# Reshaping a minibinder against a bacterial PTS subunit IIB

The surface covered by this minibinder was a patch of short helical stretches and loops on subunit IIB of a bacterial PTS sugar transporter. It mixed greasy side chains and exposed backbone with positively charged arginines.

Target sequence: MKILLICAVGMSTSLIVKKMQEIAPEGIQIKADASSNLNEIIDGYDVVLIGPQIRFRETQIREIAKDKNIAVGLIEPIWYGRLMVKEILEYALDLGKERG

Starting binder, 93 residues: SLRDLVDELERLGRYAFYLADKNKSDKEIEKALREFRKVAGKVYKEIKKRSPEYGKIFYNMYKIELPAEPSPKAAGYMALTIAFRAAEIKDNL

Folding the sequences together gives this model.
Amino acid sequence: MKILLICAVGMSTSLIVKKMQEIAPEGIQIKADASSNLNEIIDGYDVVLIGPQIRFRETQIREIAKDKNIAVGLIEPIWYGRLMVKEILEYALDLGKERG
Amino acid sequence: SLRDLVDELERLGRYAFYLADKNKSDKEIEKALREFRKVAGKVYKEIKKRSPEYGKIFYNMYKIELPAEPSPKAAGYMALTIAFRAAEIKDNL
């Protein structure tokens, strides 16, 4: 399963991805990217997580993902701010199971 | 106290998030963000005194990443996340 976090580039995003990868089951790949060129950056992912700062693009991202069989979810601000990576990962895995 | 400042920062972050989420004007959101940044600066000073390392992390969020947001709406959404990071840092000091 391949998970993409779309959020602002920075130290906070890198830390969340690192911590998620450290606890993720084998075979789970986690990456982050900025919001530029949404059609290309989400290709090949099973789950797209929307960071708090890009929440205003939720509708656009869901429209693009709809035709590509990609599950989409919003990261709660408290999960991101308090580094609740277990909750973020479980949310992403559940979204990936509901795909289709 | 740091606890009181972080509580105030969370209140201001929730308000900025609310204004962004309700599609309030850029001017309203900018006003809320100015108040948020004032308190974030005070939070930064208290964090830095206790831990230079946590100070650098928090400085990057409120002073570097937040101003780099492309719009007041985006920054308003981010403010609450920054307040929650301050709370997480406070709990680890």

The binder's fourth helix made most of the initial contacts, running from the target's Gln53 and Phe56, past Pro77, Ile78 and Gly81, to Arg82 and Leu83. Its first helix reached the target's Arg55, and its third met Met11.

All structures and effects described here were computed, with each design judged at its predicted interface, and none was measured. Every swap was made in the binder, starting from the best design up to that point, called the parent sequence.

1. Phe84Tyr added a hydroxyl to a ring that lay against the target's Pro77, Ile78 and Gly81. Predicted affinity was essentially unchanged, and the starting design remained the parent sequence. Tyrosine covered the same residues, which suggested that the hydroxyl added little.

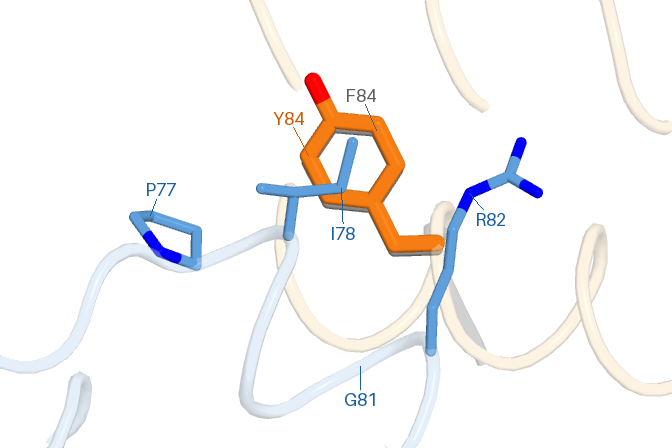
Phe84Tyr beside the target's Pro77, Ile78, Gly81 and Arg82, with the old side chain in gray, the new one in orange and target residues in blue. These views use one predicted model apiece and draw its polar contacts as dashes; some don't hold up in repeat predictions, and the text doesn't count them.

2. Lys73Glu/Asp91Gly changed a lysine resting on the target's Phe56 and an aspartate salt-bridged to its Arg82. The pair was expected to reduce affinity sharply. No reliable bound structure emerged, so blame could not be divided, though glycine both removes the charge and tends to loosen a helix.

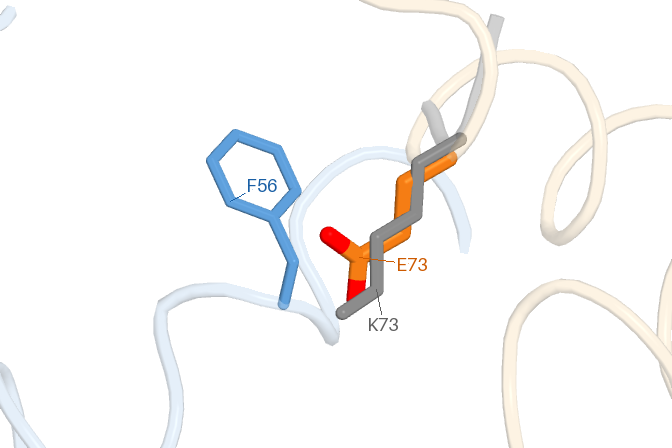
Lys73Glu next to the target's Phe56.

3. Ile57Tyr/Ala87Glu enlarged residues that only grazed the target's Met11 and Arg82, respectively. The result was a poorer predicted binder. Tyr57 settled against Met11 and Glu87 formed a salt bridge with Arg82, so the contacts, which looked favorable, did not explain the decline.

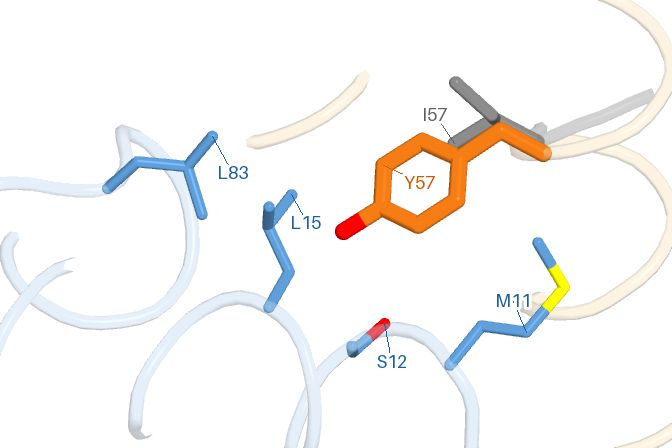
Ile57Tyr with the target's Met11, Ser12, Leu15 and Leu83.

4. Phe17Gln/Phe84Lys/Asp91Glu replaced the ring on the target's Arg55 and Pro77, the ring on Pro77, Ile78 and Gly81, and the acid paired with Arg82. This was a far poorer predicted binder, with no dependable placement on the target. A charged lysine on the nonpolar patch under position 84 was a plausible cause, but it was not tested alone.

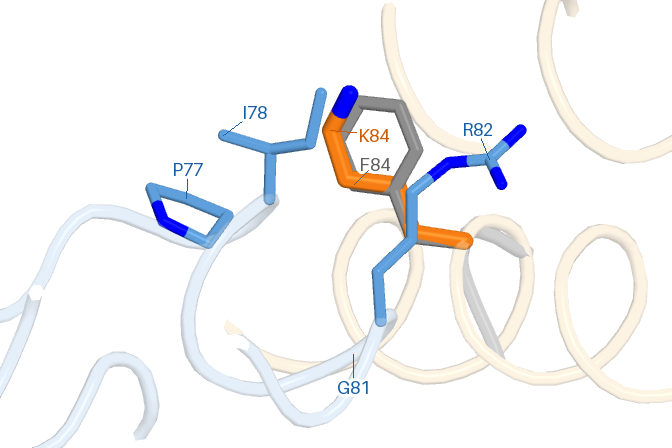
Phe84Lys, overlaid on the parent's pose, near the target's Pro77, Ile78, Gly81 and Arg82.

5. Glu88Tyr exchanged an acid that leaned on the target's Arg82 for an aromatic residue. The swap was expected to enhance affinity and entered the parent sequence. Tyr88 lay against both Arg82 and Leu83, probably because a broad ring can cover an arginine and a neighboring leucine together. Farther away, the binder's Met61 met the target's Ser12, and Glu65 gained hydrogen bonds to that serine.

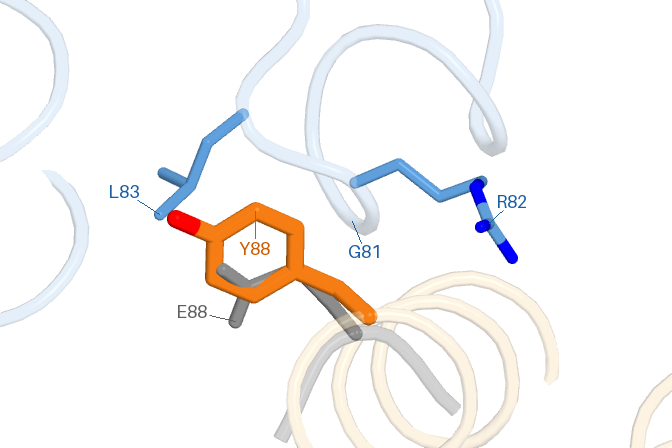
Glu88Tyr alongside the target's Gly81, Arg82 and Leu83.

6. Ala74Val/Tyr77Trp/Arg85Ala altered an alanine on the target's Phe56, a tyrosine on Arg55 and Phe56, and an arginine that touched Leu83 and hydrogen-bonded to the backbone of Tyr80 and Gly81. Predicted affinity fell steeply, and the complex could not be modelled with confidence. Crowding around Phe56 or the loss of the arginine's hydrogen bonds could each have been responsible.

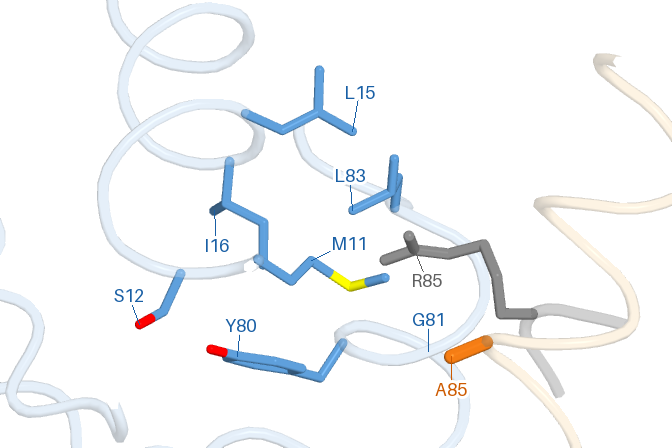
Arg85Ala amid the target's Met11, Ser12, Leu15, Ile16, Tyr80, Gly81 and Leu83.

7. Tyr77Arg/Phe84Gln took away the rings facing the target's Arg55 and Phe56 and its Pro77, Ile78 and Gly81. A much poorer predicted binder resulted, without a trustworthy bound arrangement. The new arginine may have been repelled by Arg55, while glutamine would have offered the nonpolar patch little.

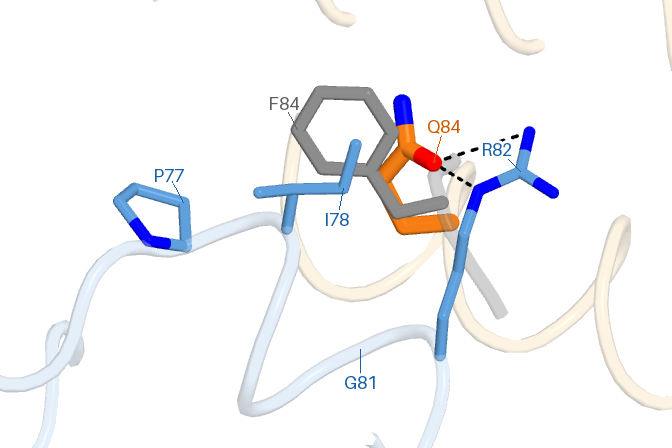
Phe84Gln opposite the target's Pro77, Ile78, Gly81 and Arg82.

8. Ala87Lys/Tyr88Lys put lysines in place of an alanine that brushed the target's Arg82 and the tyrosine on Arg82 and Leu83. These swaps were expected to reduce affinity. Both positions kept their neighbors, but the binder's Asn60 and Met61 lost contact with the target's Met11 and Ser12. Positive charge beside Arg82 was a likely liability.

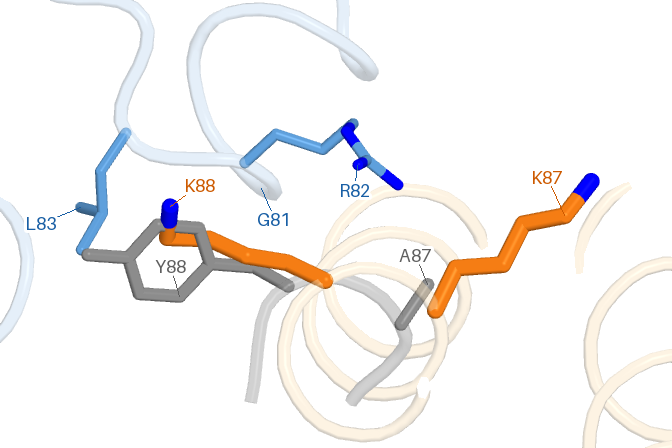
Ala87Lys and Tyr88Lys by the target's Gly81, Arg82 and Leu83.

9. Ala68Val/Glu69Met/Phe84Tyr combined swaps in the loop before the fourth helix with the one from design 1. Ala68 had no consistent partner, Glu69 touched the target's Gln53, and Phe84 covered Pro77, Ile78 and Gly81. This better predicted binder became the parent sequence. Val68 just reached the target's Val9, and Met69 spread across Ala8, Val9 and Gln53, although Met61 slipped off Ser12. Since Phe84Tyr alone had been neutral, the added nonpolar contact from the loop was the likelier source of the gain.

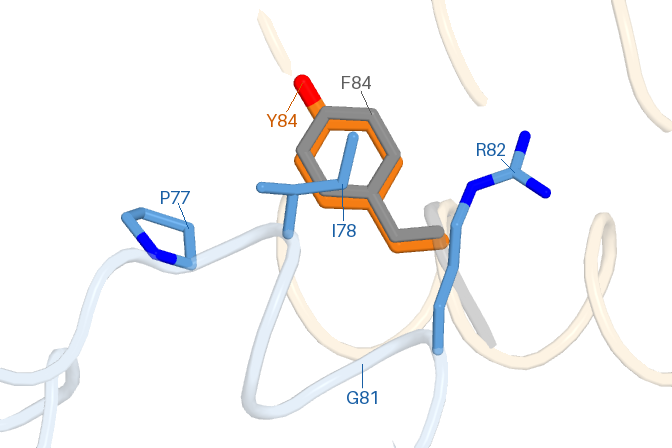
Phe84Tyr with the target's Pro77, Ile78, Gly81 and Arg82.

10. Glu65Thr/Tyr84Trp shortened the glutamate that touched the target's Val9 and hydrogen-bonded to Ser12, and enlarged the ring on Pro77, Ile78 and Gly81. Affinity was expected to drop heavily. Thr65 made no lasting contact. Trp84 extended to Arg82, but the binder's Tyr77 left the target's Gln53 and Thr81 left Pro77. The lost serine bonds, a helix shifted by the larger ring, or both may have been the cause.

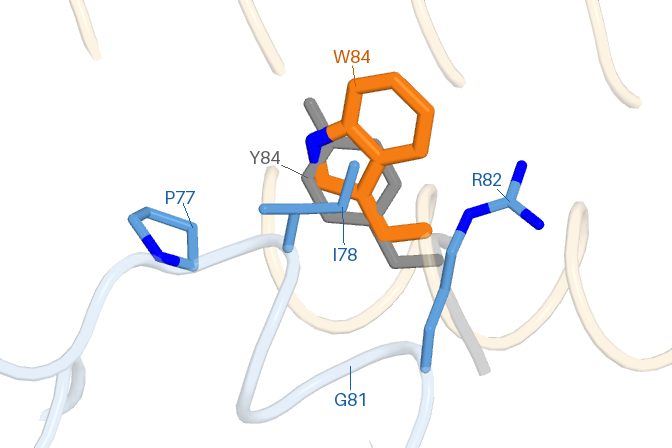
Tyr84Trp against the target's Pro77, Ile78, Gly81 and Arg82.

11. Phe17Asp/Thr81Pro changed the ring on the target's Arg55 and Pro77 and a threonine touching Pro52, Pro77 and Tyr80. Together they were expected to enhance affinity, and both were carried into the parent sequence. Asp17 formed a salt bridge with Arg55, while Pro81 sat against the target's Pro52 and Pro77. The charge pairing offered a natural explanation, especially as proline usually strains a helix, but neither swap was tried separately.

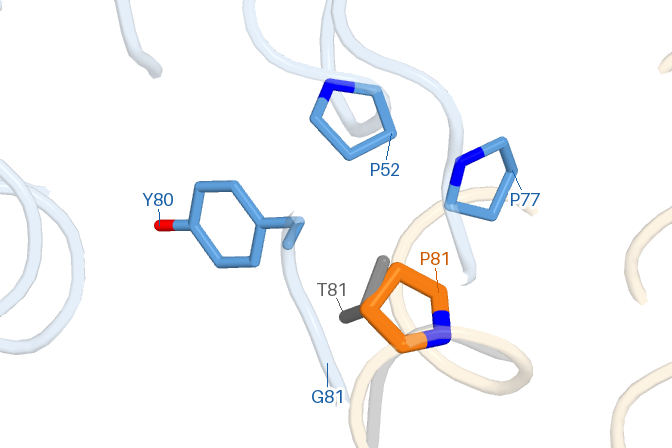
Thr81Pro among the target's Pro52, Pro77, Tyr80 and Gly81.

12. Tyr84Arg was a lone swap of the ring over the target's Pro77, Ile78 and Gly81. It gave a far poorer predicted binder and no credible complex. This singled out position 84 as sensitive, presumably because a positive charge suited neither the nonpolar patch nor the target's adjacent Arg82.

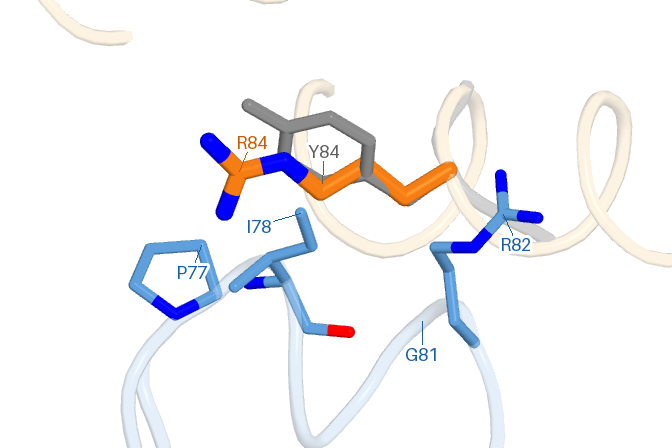
Tyr84Arg, superimposed on the parent's pose, with the target's Pro77, Ile78, Gly81 and Arg82.

13. Tyr84Leu/Ala87Ser replaced that same ring and the alanine at the fringe of the target's Arg82. Predicted affinity held about level, and the parent sequence stayed as it was. Leu84 covered Pro77, Ile78 and Gly81, and Ser87 hydrogen-bonded to Arg82. Position 84 seemed to need hydrophobic bulk more than an aromatic ring, though the serine could have masked a cost.

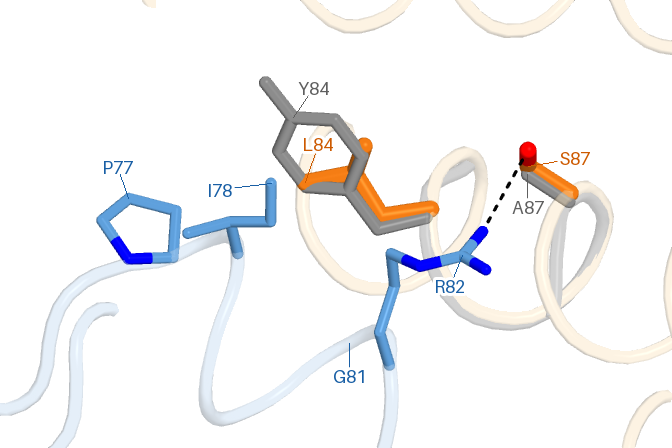
Tyr84Leu and Ala87Ser facing the target's Pro77, Ile78, Gly81 and Arg82.

14. Pro81Val/Tyr84Gly/Ala87Gln changed the proline on the target's Pro52 and Pro77, the tyrosine on Pro77, Ile78 and Gly81, and the alanine near Arg82. The combination was expected to reduce affinity greatly. Val81 added contact with the target's Tyr80 and Gln87 rested on Arg82, but Gly84 left Pro77 and Ile78 uncovered, probably the main cost. The binder's loop also lost contacts with the target's Ala8 and Val9.

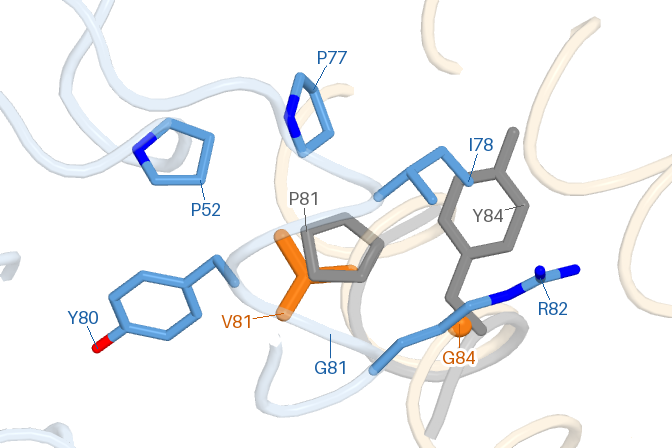
Pro81Val and Tyr84Gly near the target's Pro52, Pro77, Ile78, Tyr80, Gly81 and Arg82.

15. Asn60Gly/Met69Phe/Arg85Lys involved an asparagine skimming the target's Met11 and Ser12, the methionine on Ala8, Val9 and Gln53, and the arginine that touched Leu83 and bonded to the backbone of Tyr80 and Gly81. It was a much poorer predicted binder. Gly60 lost touch, Phe69 missed Val9, and Lys85 kept only its packing on Gly81. Lysine preserved the charge but not the hydrogen bonds, hinting that arginine's longer, forked tip mattered, although the other swaps may have contributed.

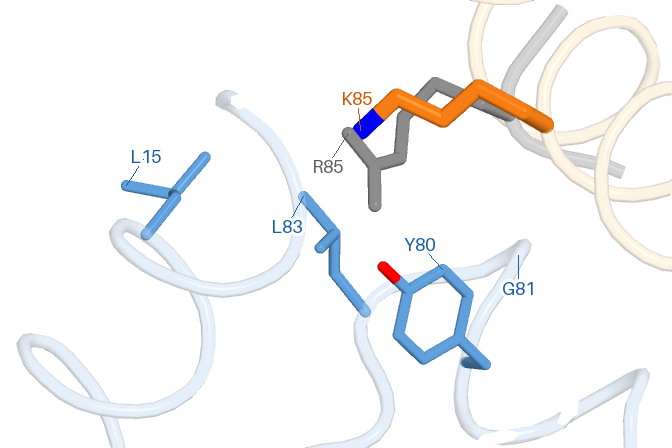
Arg85Lys with the target's Leu15, Tyr80, Gly81 and Leu83.

16. Met61Tyr/Ile64Leu/Tyr88His swapped a methionine now back on the target's Ser12, an isoleucine grazing Met11, and the tyrosine on Arg82 and Leu83. A large loss of affinity was predicted. Tyr61 hydrogen-bonded to Ser12 and His88 to the backbone of Arg82, but His88 missed Leu83, Leu64 drifted from Met11, and the binder's Glu65 lost its bond to the backbone of Ser12. The new hydrogen bonds apparently could not make up for these losses.

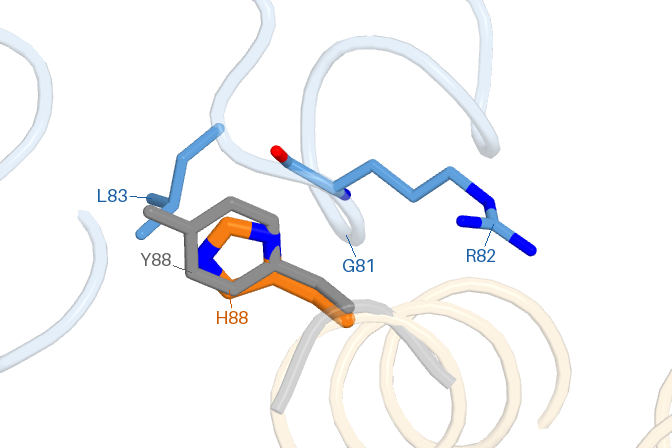
Tyr88His beside the target's Gly81, Arg82 and Leu83.

17. Asp17Glu/Met61Thr/Pro81Tyr altered the acid paired with the target's Arg55, the methionine on Ser12, and the proline on Pro52 and Pro77. This design was a far poorer predicted binder. Glu17 kept the salt bridge, while Thr61 hardly reached Ser12. Tyr81 additionally touched the target's Gln53, Tyr80 and Gly81, but the binder's Met78 lost Gln53, so the ring may have been too large for its space.

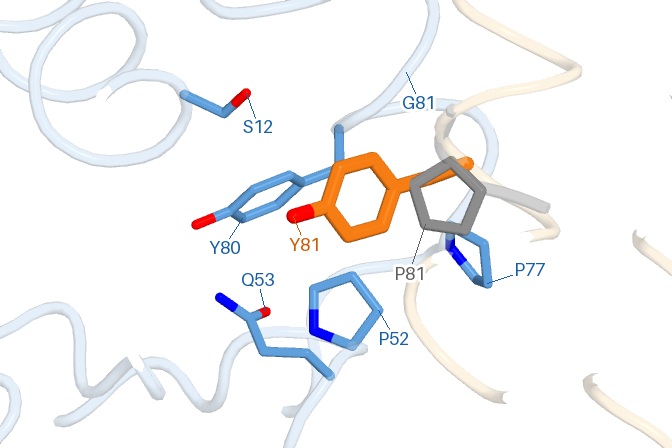
Pro81Tyr surrounded by the target's Ser12, Pro52, Gln53, Pro77, Tyr80 and Gly81.

18. Tyr88Val shrank the side chain lying on the target's Arg82 and Leu83. It was expected to reduce affinity. Val88 reached only Arg82, and the binder's Arg85 lost its backbone-to-backbone hydrogen bond with the target's Gly81, though Met78 gained contact with Tyr80. Valine was probably too short to cover what the ring had.

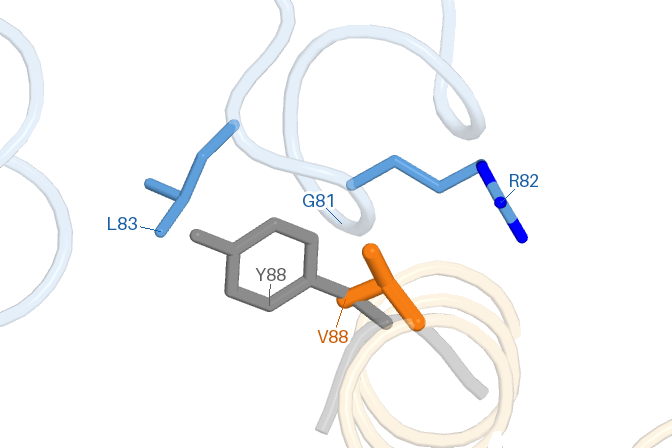
Tyr88Val next to the target's Gly81, Arg82 and Leu83.

The best design overall was design 11, a far better predicted binder than the start, with a confidently modelled interface. It carried Phe17Asp/Ala68Val/Glu69Met/Thr81Pro/Phe84Tyr/Glu88Tyr.

Final sequence: SLRDLVDELERLGRYADYLADKNKSDKEIEKALREFRKVAGKVYKEIKKRSPEYGKIFYNMYKIELPVMPSPKAAGYMALPIAYRAAYIKDNL

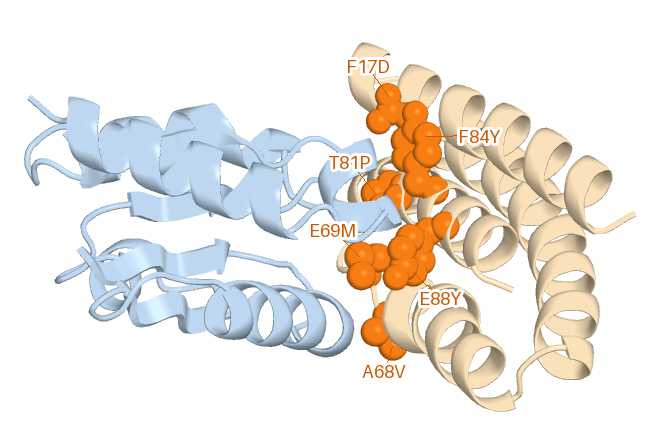
The final complex, with the target in pale blue, the binder in pale orange and side chains that differ from the start as orange spheres.

For this target, the predictions favored an interface built around the binder's fourth helix. The clearest preferences were a medium or large hydrophobic residue at 84 (phenylalanine, tyrosine or perhaps leucine) over the target's Pro77, Ile78 and Gly81, and tyrosine at 88 across Arg82 and Leu83.

Other preferences rested on combined swaps and were less certain. Binder positions 68 and 69 favored valine and methionine against the target's Ala8 and Val9, and position 81 a compact residue between Pro52 and Pro77. Aspartates at 17 and 91 paired with the target's Arg55 and Arg82. Also worth keeping were the binder's Glu65 for hydrogen bonds to Ser12, Arg85 for those to the target's backbone, and Lys73 and Tyr77 against Phe56.

The predictions disfavored new positive charge near the target's arginines, polar residues or glycine at 84, and a small side chain at 88. Designs with tryptophan at 77 or 84, or tyrosine at 81, also fared badly, though always alongside other swaps. Extra contacts alone did not reliably make a better predicted binder.